# Designing a nanobody against a YceI-like protein

The target is a YceI-like domain-containing protein from Algoriphagus: MVPFQSLLILIWPVLFDTSPKEEVINWKVTRDSMLEVLGTTNVSKFTCENYEYTGQEYLIQRIPEGQEVGQWSGEVRITSRNFDCDNELMTKDFKKTIEVEKFPTITVKFLGLTKASETPTQKNLMGQVEITMVGISRIYDISCVFLASQNNSALLSGERRIQLSDFNIEPPEKFFGALKVSDSIAVNFYLVLERQDLMTSD

The starting nanobody, numbered sequentially along its chain: QVQLVEYGGGSVQAGGYLRLSCVASGSKRRLKDVGWYRQAPGKERELVASIILSVVTIYADSVKGRFTISRDNAKNTVYLQMNSLKPEDTAVYYCAARLRFSETKFYWGQGTQVTVSS

The two are predicted to dock like this:
């Protein structure tokens, strides 16, 4: 015979949801999003732009009761052949270096961004990202800026310096070593976000 | 050679409207940051409106609710819709833009005159 008080105690925690109420905002990553890679060689600087985001991903903002900002997470898939660099030869060499035919997708997974500081107009976020490139995954600390706009739109931007050797990528050399790309590159991302209608997502 | 050209300036009566455009040529890259600036005679150049990519807009307090910045990526063009114009809006209007966020230098147009008569 189950004790009356023991059964009520077990049922009561299950029936009474003690989880904080939380708001969930789905931020659609729009096609205006872009990624910028800044590199150097022994003689010059160069820039490659991933100019056409074609994915259908979302970033999810979860705001527990009593918090104003909460946490962002989600995954963004970048089409690796959509890179365009300063000139056609550099574009071809970059695409060969990242093996776009074999690895058509670069994945950036936000593992949880939380507020580090804020002003009235922007939020500074910190957290980690997992970047998967050429079949290899690496985790980096990252700082981001979140700028909300009036039309349920926002910009999430961030910057991270990475090393090609983290992904077992040999930096390119041209002209028998006269032109050598640095192992260290800067990656800047600019995610143009649209807040999904809560009635359609809830 | 990257060039910015403003179009759409002119003279209107107070309460009227104009639509300015800023057309970029000499690059296939999309405009990244675009700002509309104005300079009245004897005054310093001031920001009127700016847009980052297609989402973050900033307006001077003196034009909020009257002016709207927008863009057409297919035409590499940025617009400034100016409604409810006032004589105080009389100035030369300039666009400024960069084609890469990594650039520190902005490209400037030559400007277009806007004159609002009372």

All structures and binding effects described here come from computation, not measurement.

## Step 1

What follows from the nanobody's CDR1 mutations R29G and K32L?

Prediction: Affinity is far lower, and no reliable binding pose emerges. Both original side chains form salt bridges with target E49, and K32 also rests against target M34. Removing both positive charges plausibly leaves this acidic patch without a partner. The starting design remains the incumbent.

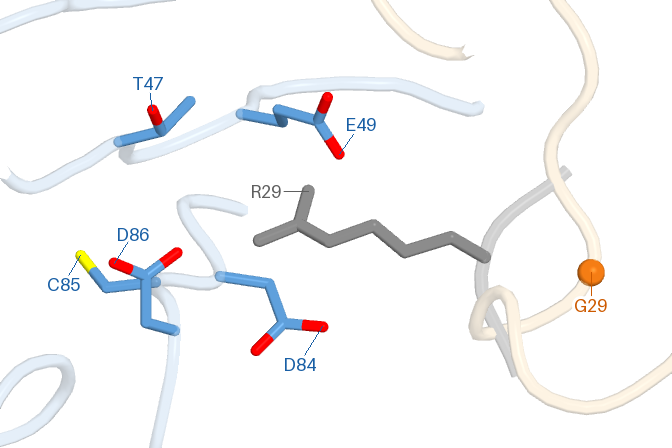
R29G near target E49 and D86, with the old side chain gray, the new one orange and target residues blue. Here and below, any dashes link polar atoms that lie close in one sampled model; a bond that most other predictions lack is treated as absent in the text.

## Step 2

How do V55T in CDR2 and F101M in CDR3 affect binding?

Prediction: Affinity is higher. V55 lies against target S153 and A154, its backbone hydrogen-bonding to S149. T55 instead hydrogen-bonds to target D32 and N151 and touches V192, so its mix of hydroxyl and methyl seems to suit this partly polar spot. M101 keeps the backbone bond to target E36 and the packing on Y190, while binder L53 takes over contact with target M34. Neither mutation is isolated, and both enter the new incumbent.

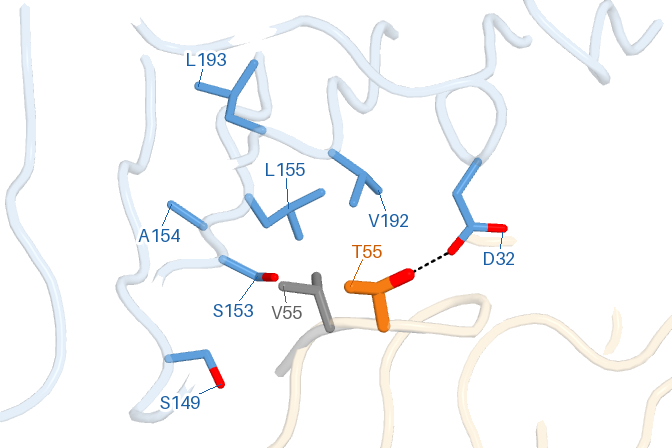
V55T with target D32, S153, A154 and V192.

## Step 3

What happens with I52H and V56Y in CDR2?

Prediction: Affinity is lower. I52 and V56 both pack against target L155, and V56 also meets A154. H52 finds no lasting partner, and Y56 lies against target S149 instead. This hydrophobic patch probably prefers aliphatic side chains. The incumbent stays.

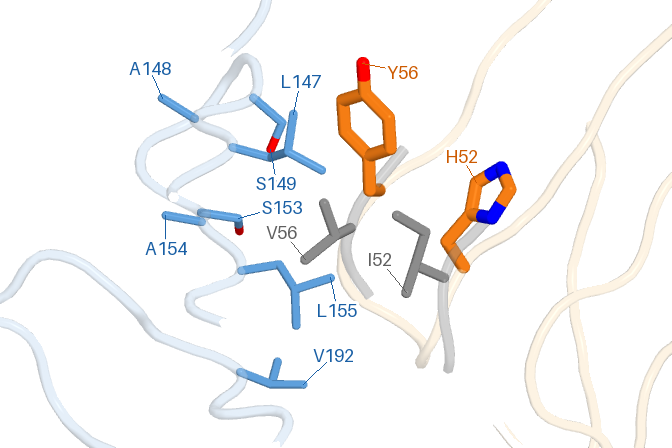
V56Y and I52H with target S149, A154 and L155.

## Step 4

What does T57F do in CDR2?

Prediction: It gives lower affinity and is dropped. T57 hydrogen-bonds to target S149 through both backbone and side chain. Phenylalanine keeps only the backbone bond, and the binder's R29 also loses its salt bridge with target D86. The missing hydroxyl or the ring's bulk could be responsible.

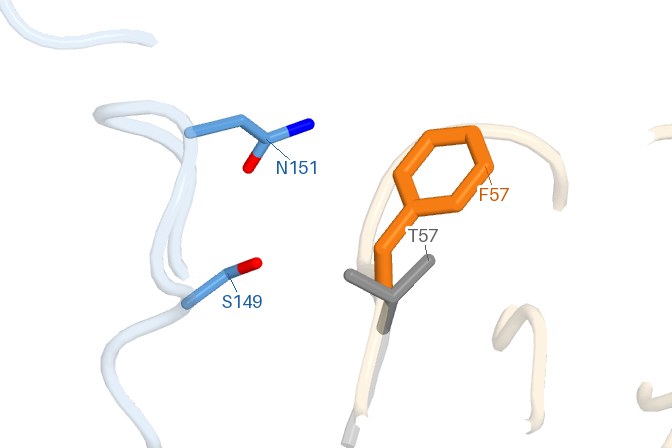
T57F beside target S149 and N151.

## Step 5

How does the incumbent respond to R29F and T55V?

Prediction: Affinity is lower, so neither is kept. F29 touches target E49 but cannot reproduce arginine's salt bridges with E49 and D86. V55 returns to target S149, S153 and A154, giving up the bonds to D32 and N151. New salt bridges from binder K28 and R100 apparently fail to compensate.

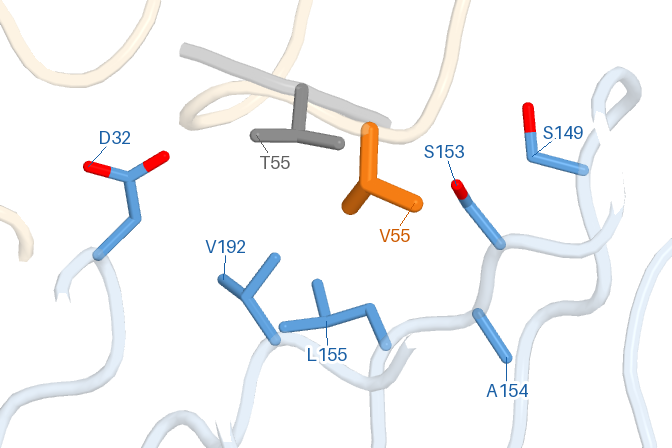
T55V with target D32, S149, S153 and A154.

## Step 6

What is the effect of I58F in CDR2?

Prediction: Affinity is about the same. Isoleucine packs on target L147, whereas the ring reaches A148 and S149. The new packing may offset losses nearby, including binder T57's side-chain bond to S149. The incumbent keeps I58.

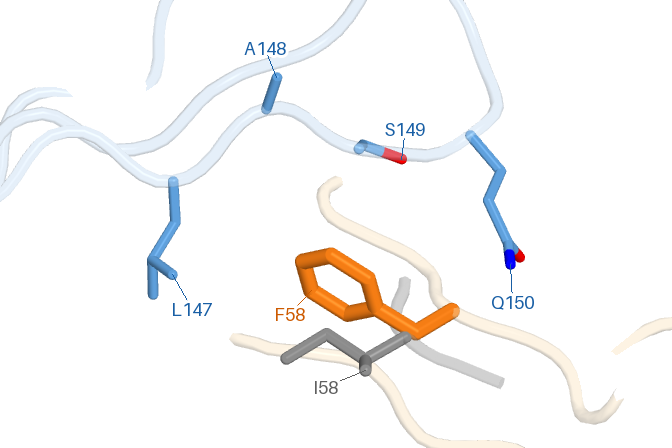
I58F with target L147, A148 and S149.

## Step 7

What does V56T alone do?

Prediction: Affinity is lower. Valine packs on target A154 and L155, while threonine contacts L147, and the neighboring binder T55 loses its bonds to target D32. The two side chains are similar in shape, so polarity is the likely problem at this hydrophobic site. V56 stays.

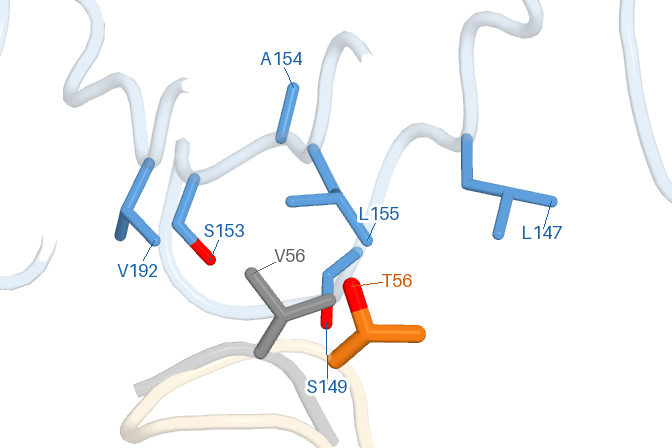
V56T with target L147, A154 and L155.

## Step 8

What comes of R30Y in CDR1 with Y59W in CDR2?

Prediction: Affinity is essentially unchanged. R30's salt bridge with target D32 disappears, as does Y59's faint contact with target Q150, and neither new ring settles on the target. Binder R100 gains a salt bridge with target E49, which may balance the loss. The incumbent stands.

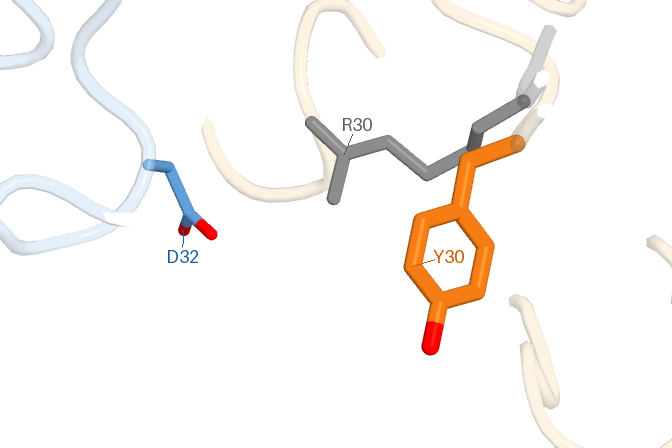
R30Y near target D32.

## Step 9

How do K32N in CDR1 and R100M in CDR3 fare?

Prediction: The pair has lower affinity and is discarded. N32 only grazes target M34 and E49, where lysine supplies packing and a salt bridge. M100 still rests on target T47 but loses arginine's hydrogen bond there and its salt bridge with D86. Again, the acidic patch appears to need positive partners.

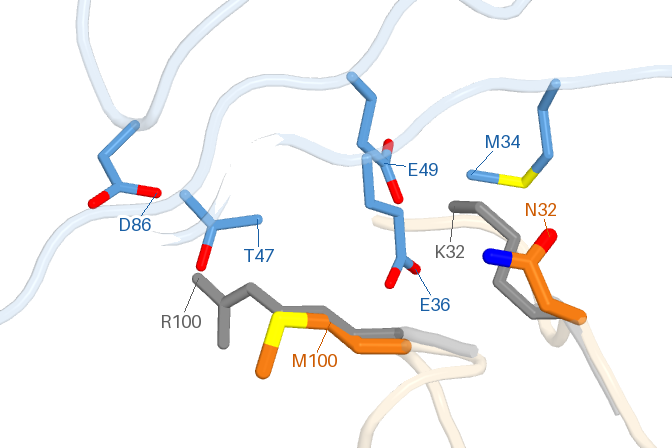
R100M and K32N with target M34, T47, E49 and D86.

## Step 10

What happens with S54Y and T55W in CDR2?

Prediction: Affinity is far lower, with no dependable pose. S54 and T55 both hydrogen-bond to target D32, and T55 also packs on V192. Two large rings probably cannot fit where the loop approaches so closely. The incumbent is retained.

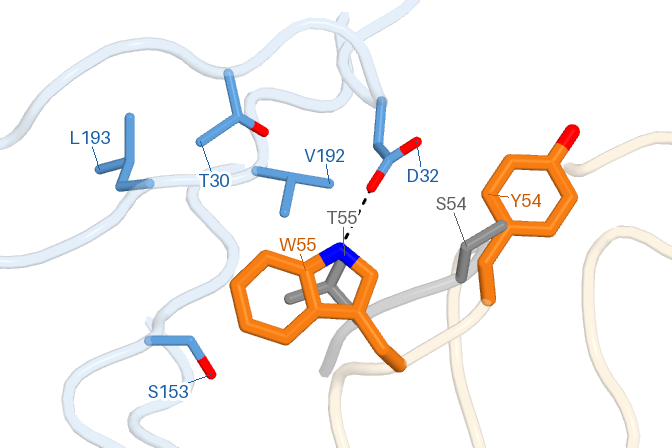
T55W and S54Y near target D32, S153 and V192.

## Step 11

What do K32R and I58Y change?

Prediction: They give lower affinity. R32 preserves the salt bridge with target E49 but loses lysine's packing on M34. Y58 leaves target L147 without finding another stable contact. Charge alone may not suffice at binder position 32, though the tyrosine could equally explain the drop. Neither is adopted.

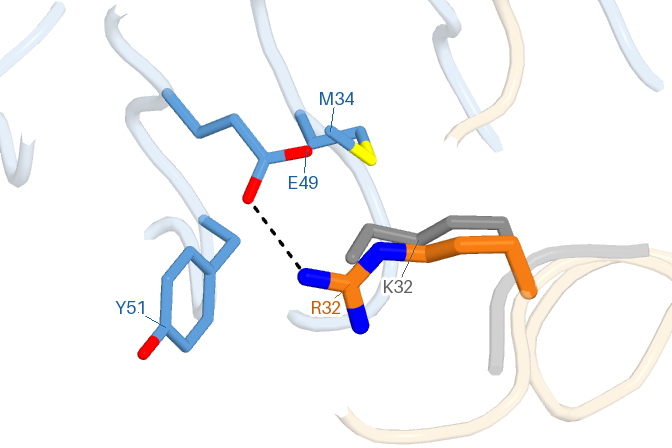
K32R with target M34 and E49.

## Step 12

How does R29S combine with T57L?

Prediction: Affinity holds roughly level, and the incumbent stays. S29 gives up the salt bridges with target E49 and D86. L57 keeps the backbone bond to target S149 and trades the side-chain bond for packing on N151. Unless that packing hides a cost, neither R29's charge nor T57's hydroxyl is essential, which points toward bulk as the trouble in step 4.

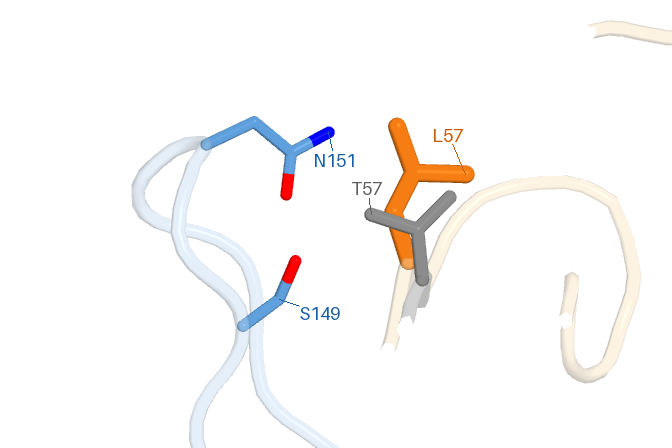
T57L beside target S149 and N151.

## Step 13

What results from V56N and M101V?

Prediction: Affinity is far lower, and the complex has no trustworthy pose. Asparagine puts a polar group where valine meets target A154 and L155, echoing step 7. The shorter V101 may also fail to reach target Y190 as methionine does. Both mutations are dropped.

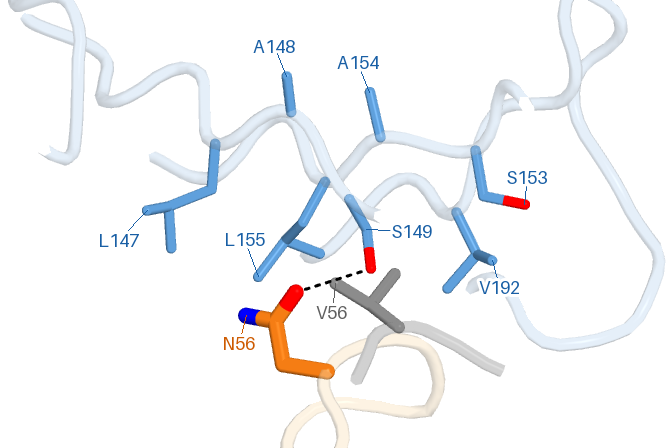
V56N near target A154 and L155.

## Step 14

What about T55S, together with L99F in CDR3?

Prediction: Affinity is similar. S55 still hydrogen-bonds to target D32 and N151 but loses the packing on V192, which binder V56 picks up. Position 99 only brushes target E49 with either side chain. The hydroxyl at 55 thus seems more useful than the methyl. The incumbent is unchanged.

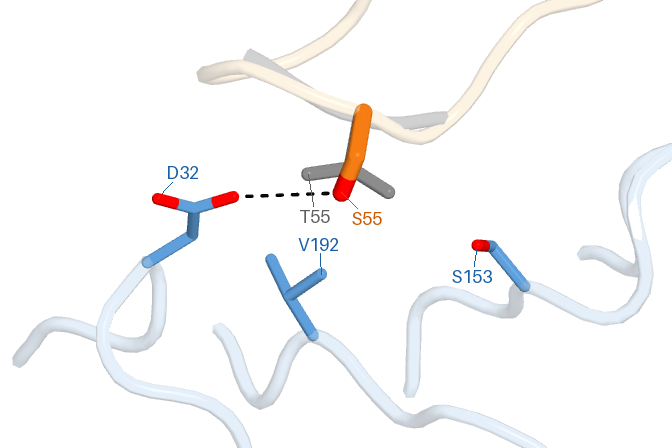
T55S with target D32 and V192.

## Step 15

How do R29Y and S54P affect the complex?

Prediction: Affinity is far lower, so both are set aside. Y29 loses the salt bridges with target E49 and D86. P54 has neither a hydroxyl nor a backbone NH to offer target D32, and binder T55 and V56 lose packing too. Since step 12 tolerates losing R29, proline may be distorting CDR2, although the tyrosine could contribute.

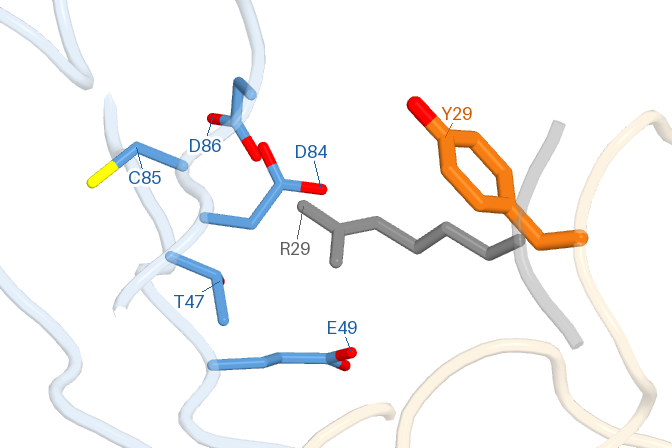
R29Y near target E49 and D86.

## Step 16

What follows from R30K and R100N?

Prediction: Affinity is lower, and the nanobody shifts on the target. K30 loses arginine's salt bridge with target D32 and only skims E49. N100 abandons target T47 and D86 for Y190. Given step 8's tolerance at position 30, losing R100 is the likelier cause. The incumbent remains.

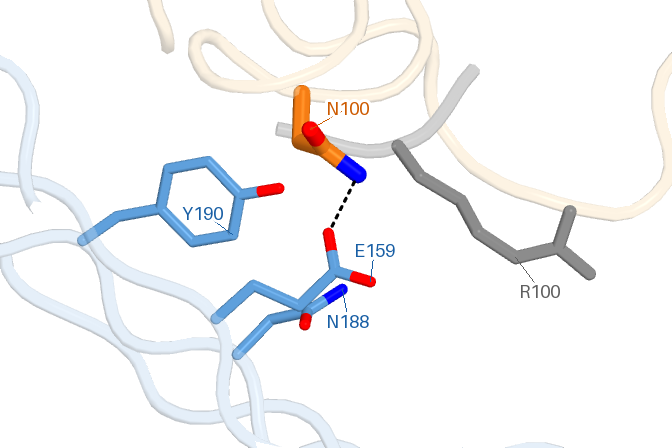
R100N near target N188 and Y190, with the old binder laid onto the new pose.

## Step 17

What does S54N alone do?

Prediction: Affinity is higher, and this design becomes the incumbent. Serine hydrogen-bonds to target D32, whereas asparagine makes only light contact, and binder T55 loses its backbone bond there. Binder R100 gains a salt bridge with target E49, but so it does in steps 5, 8 and 15, which bring no improvement. The contacts do not explain the gain.

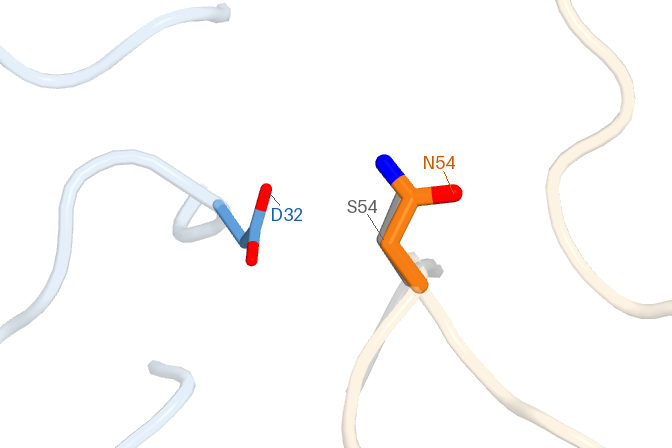
S54N beside target D32.

## The resulting design

The best design carries S54N, V55T and F101M: QVQLVEYGGGSVQAGGYLRLSCVASGSKRRLKDVGWYRQAPGKERELVASIILNTVTIYADSVKGRFTISRDNAKNTVYLQMNSLKPEDTAVYYCAARLRMSETKFYWGQGTQVTVSS

Its predicted affinity is far higher than the starting nanobody's, and its interface is modelled with confidence.

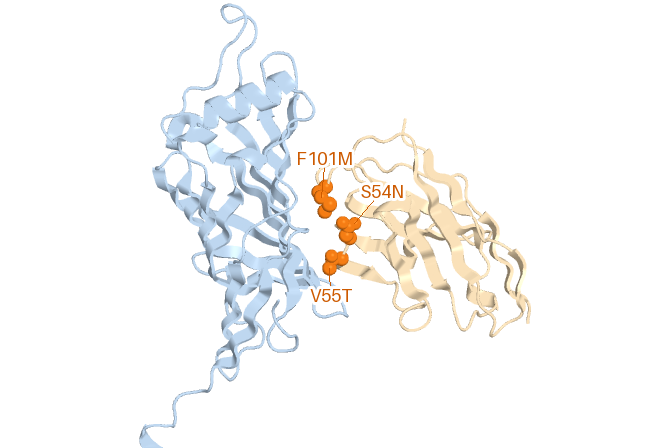
The final complex, with the target pale blue, the binder pale orange and the mutated side chains as orange spheres.

## What this target wants

The predictions favor positive side chains facing target E49 and D86, especially binder K32 and R100, which also pack on target M34 and T47. Binder R29 and R30 appear more replaceable.

In CDR2, they favor aliphatic L53 and V56 against target M34, V192, A154 and L155, and a small hydroxyl-bearing residue at 55 for target D32. Asparagine is preferred to serine at 54, and the backbone at 57 bonds to target S149. In CDR3, binder M101 and S102 bond to target E36 while packing on Y190 and L38.

The predictions argue against polar residues at binder position 56 and phenylalanine at 57. On the less certain evidence of paired mutations, they also disfavor large rings at 54 to 56, proline at 54, and removing the charge at 32 or 100.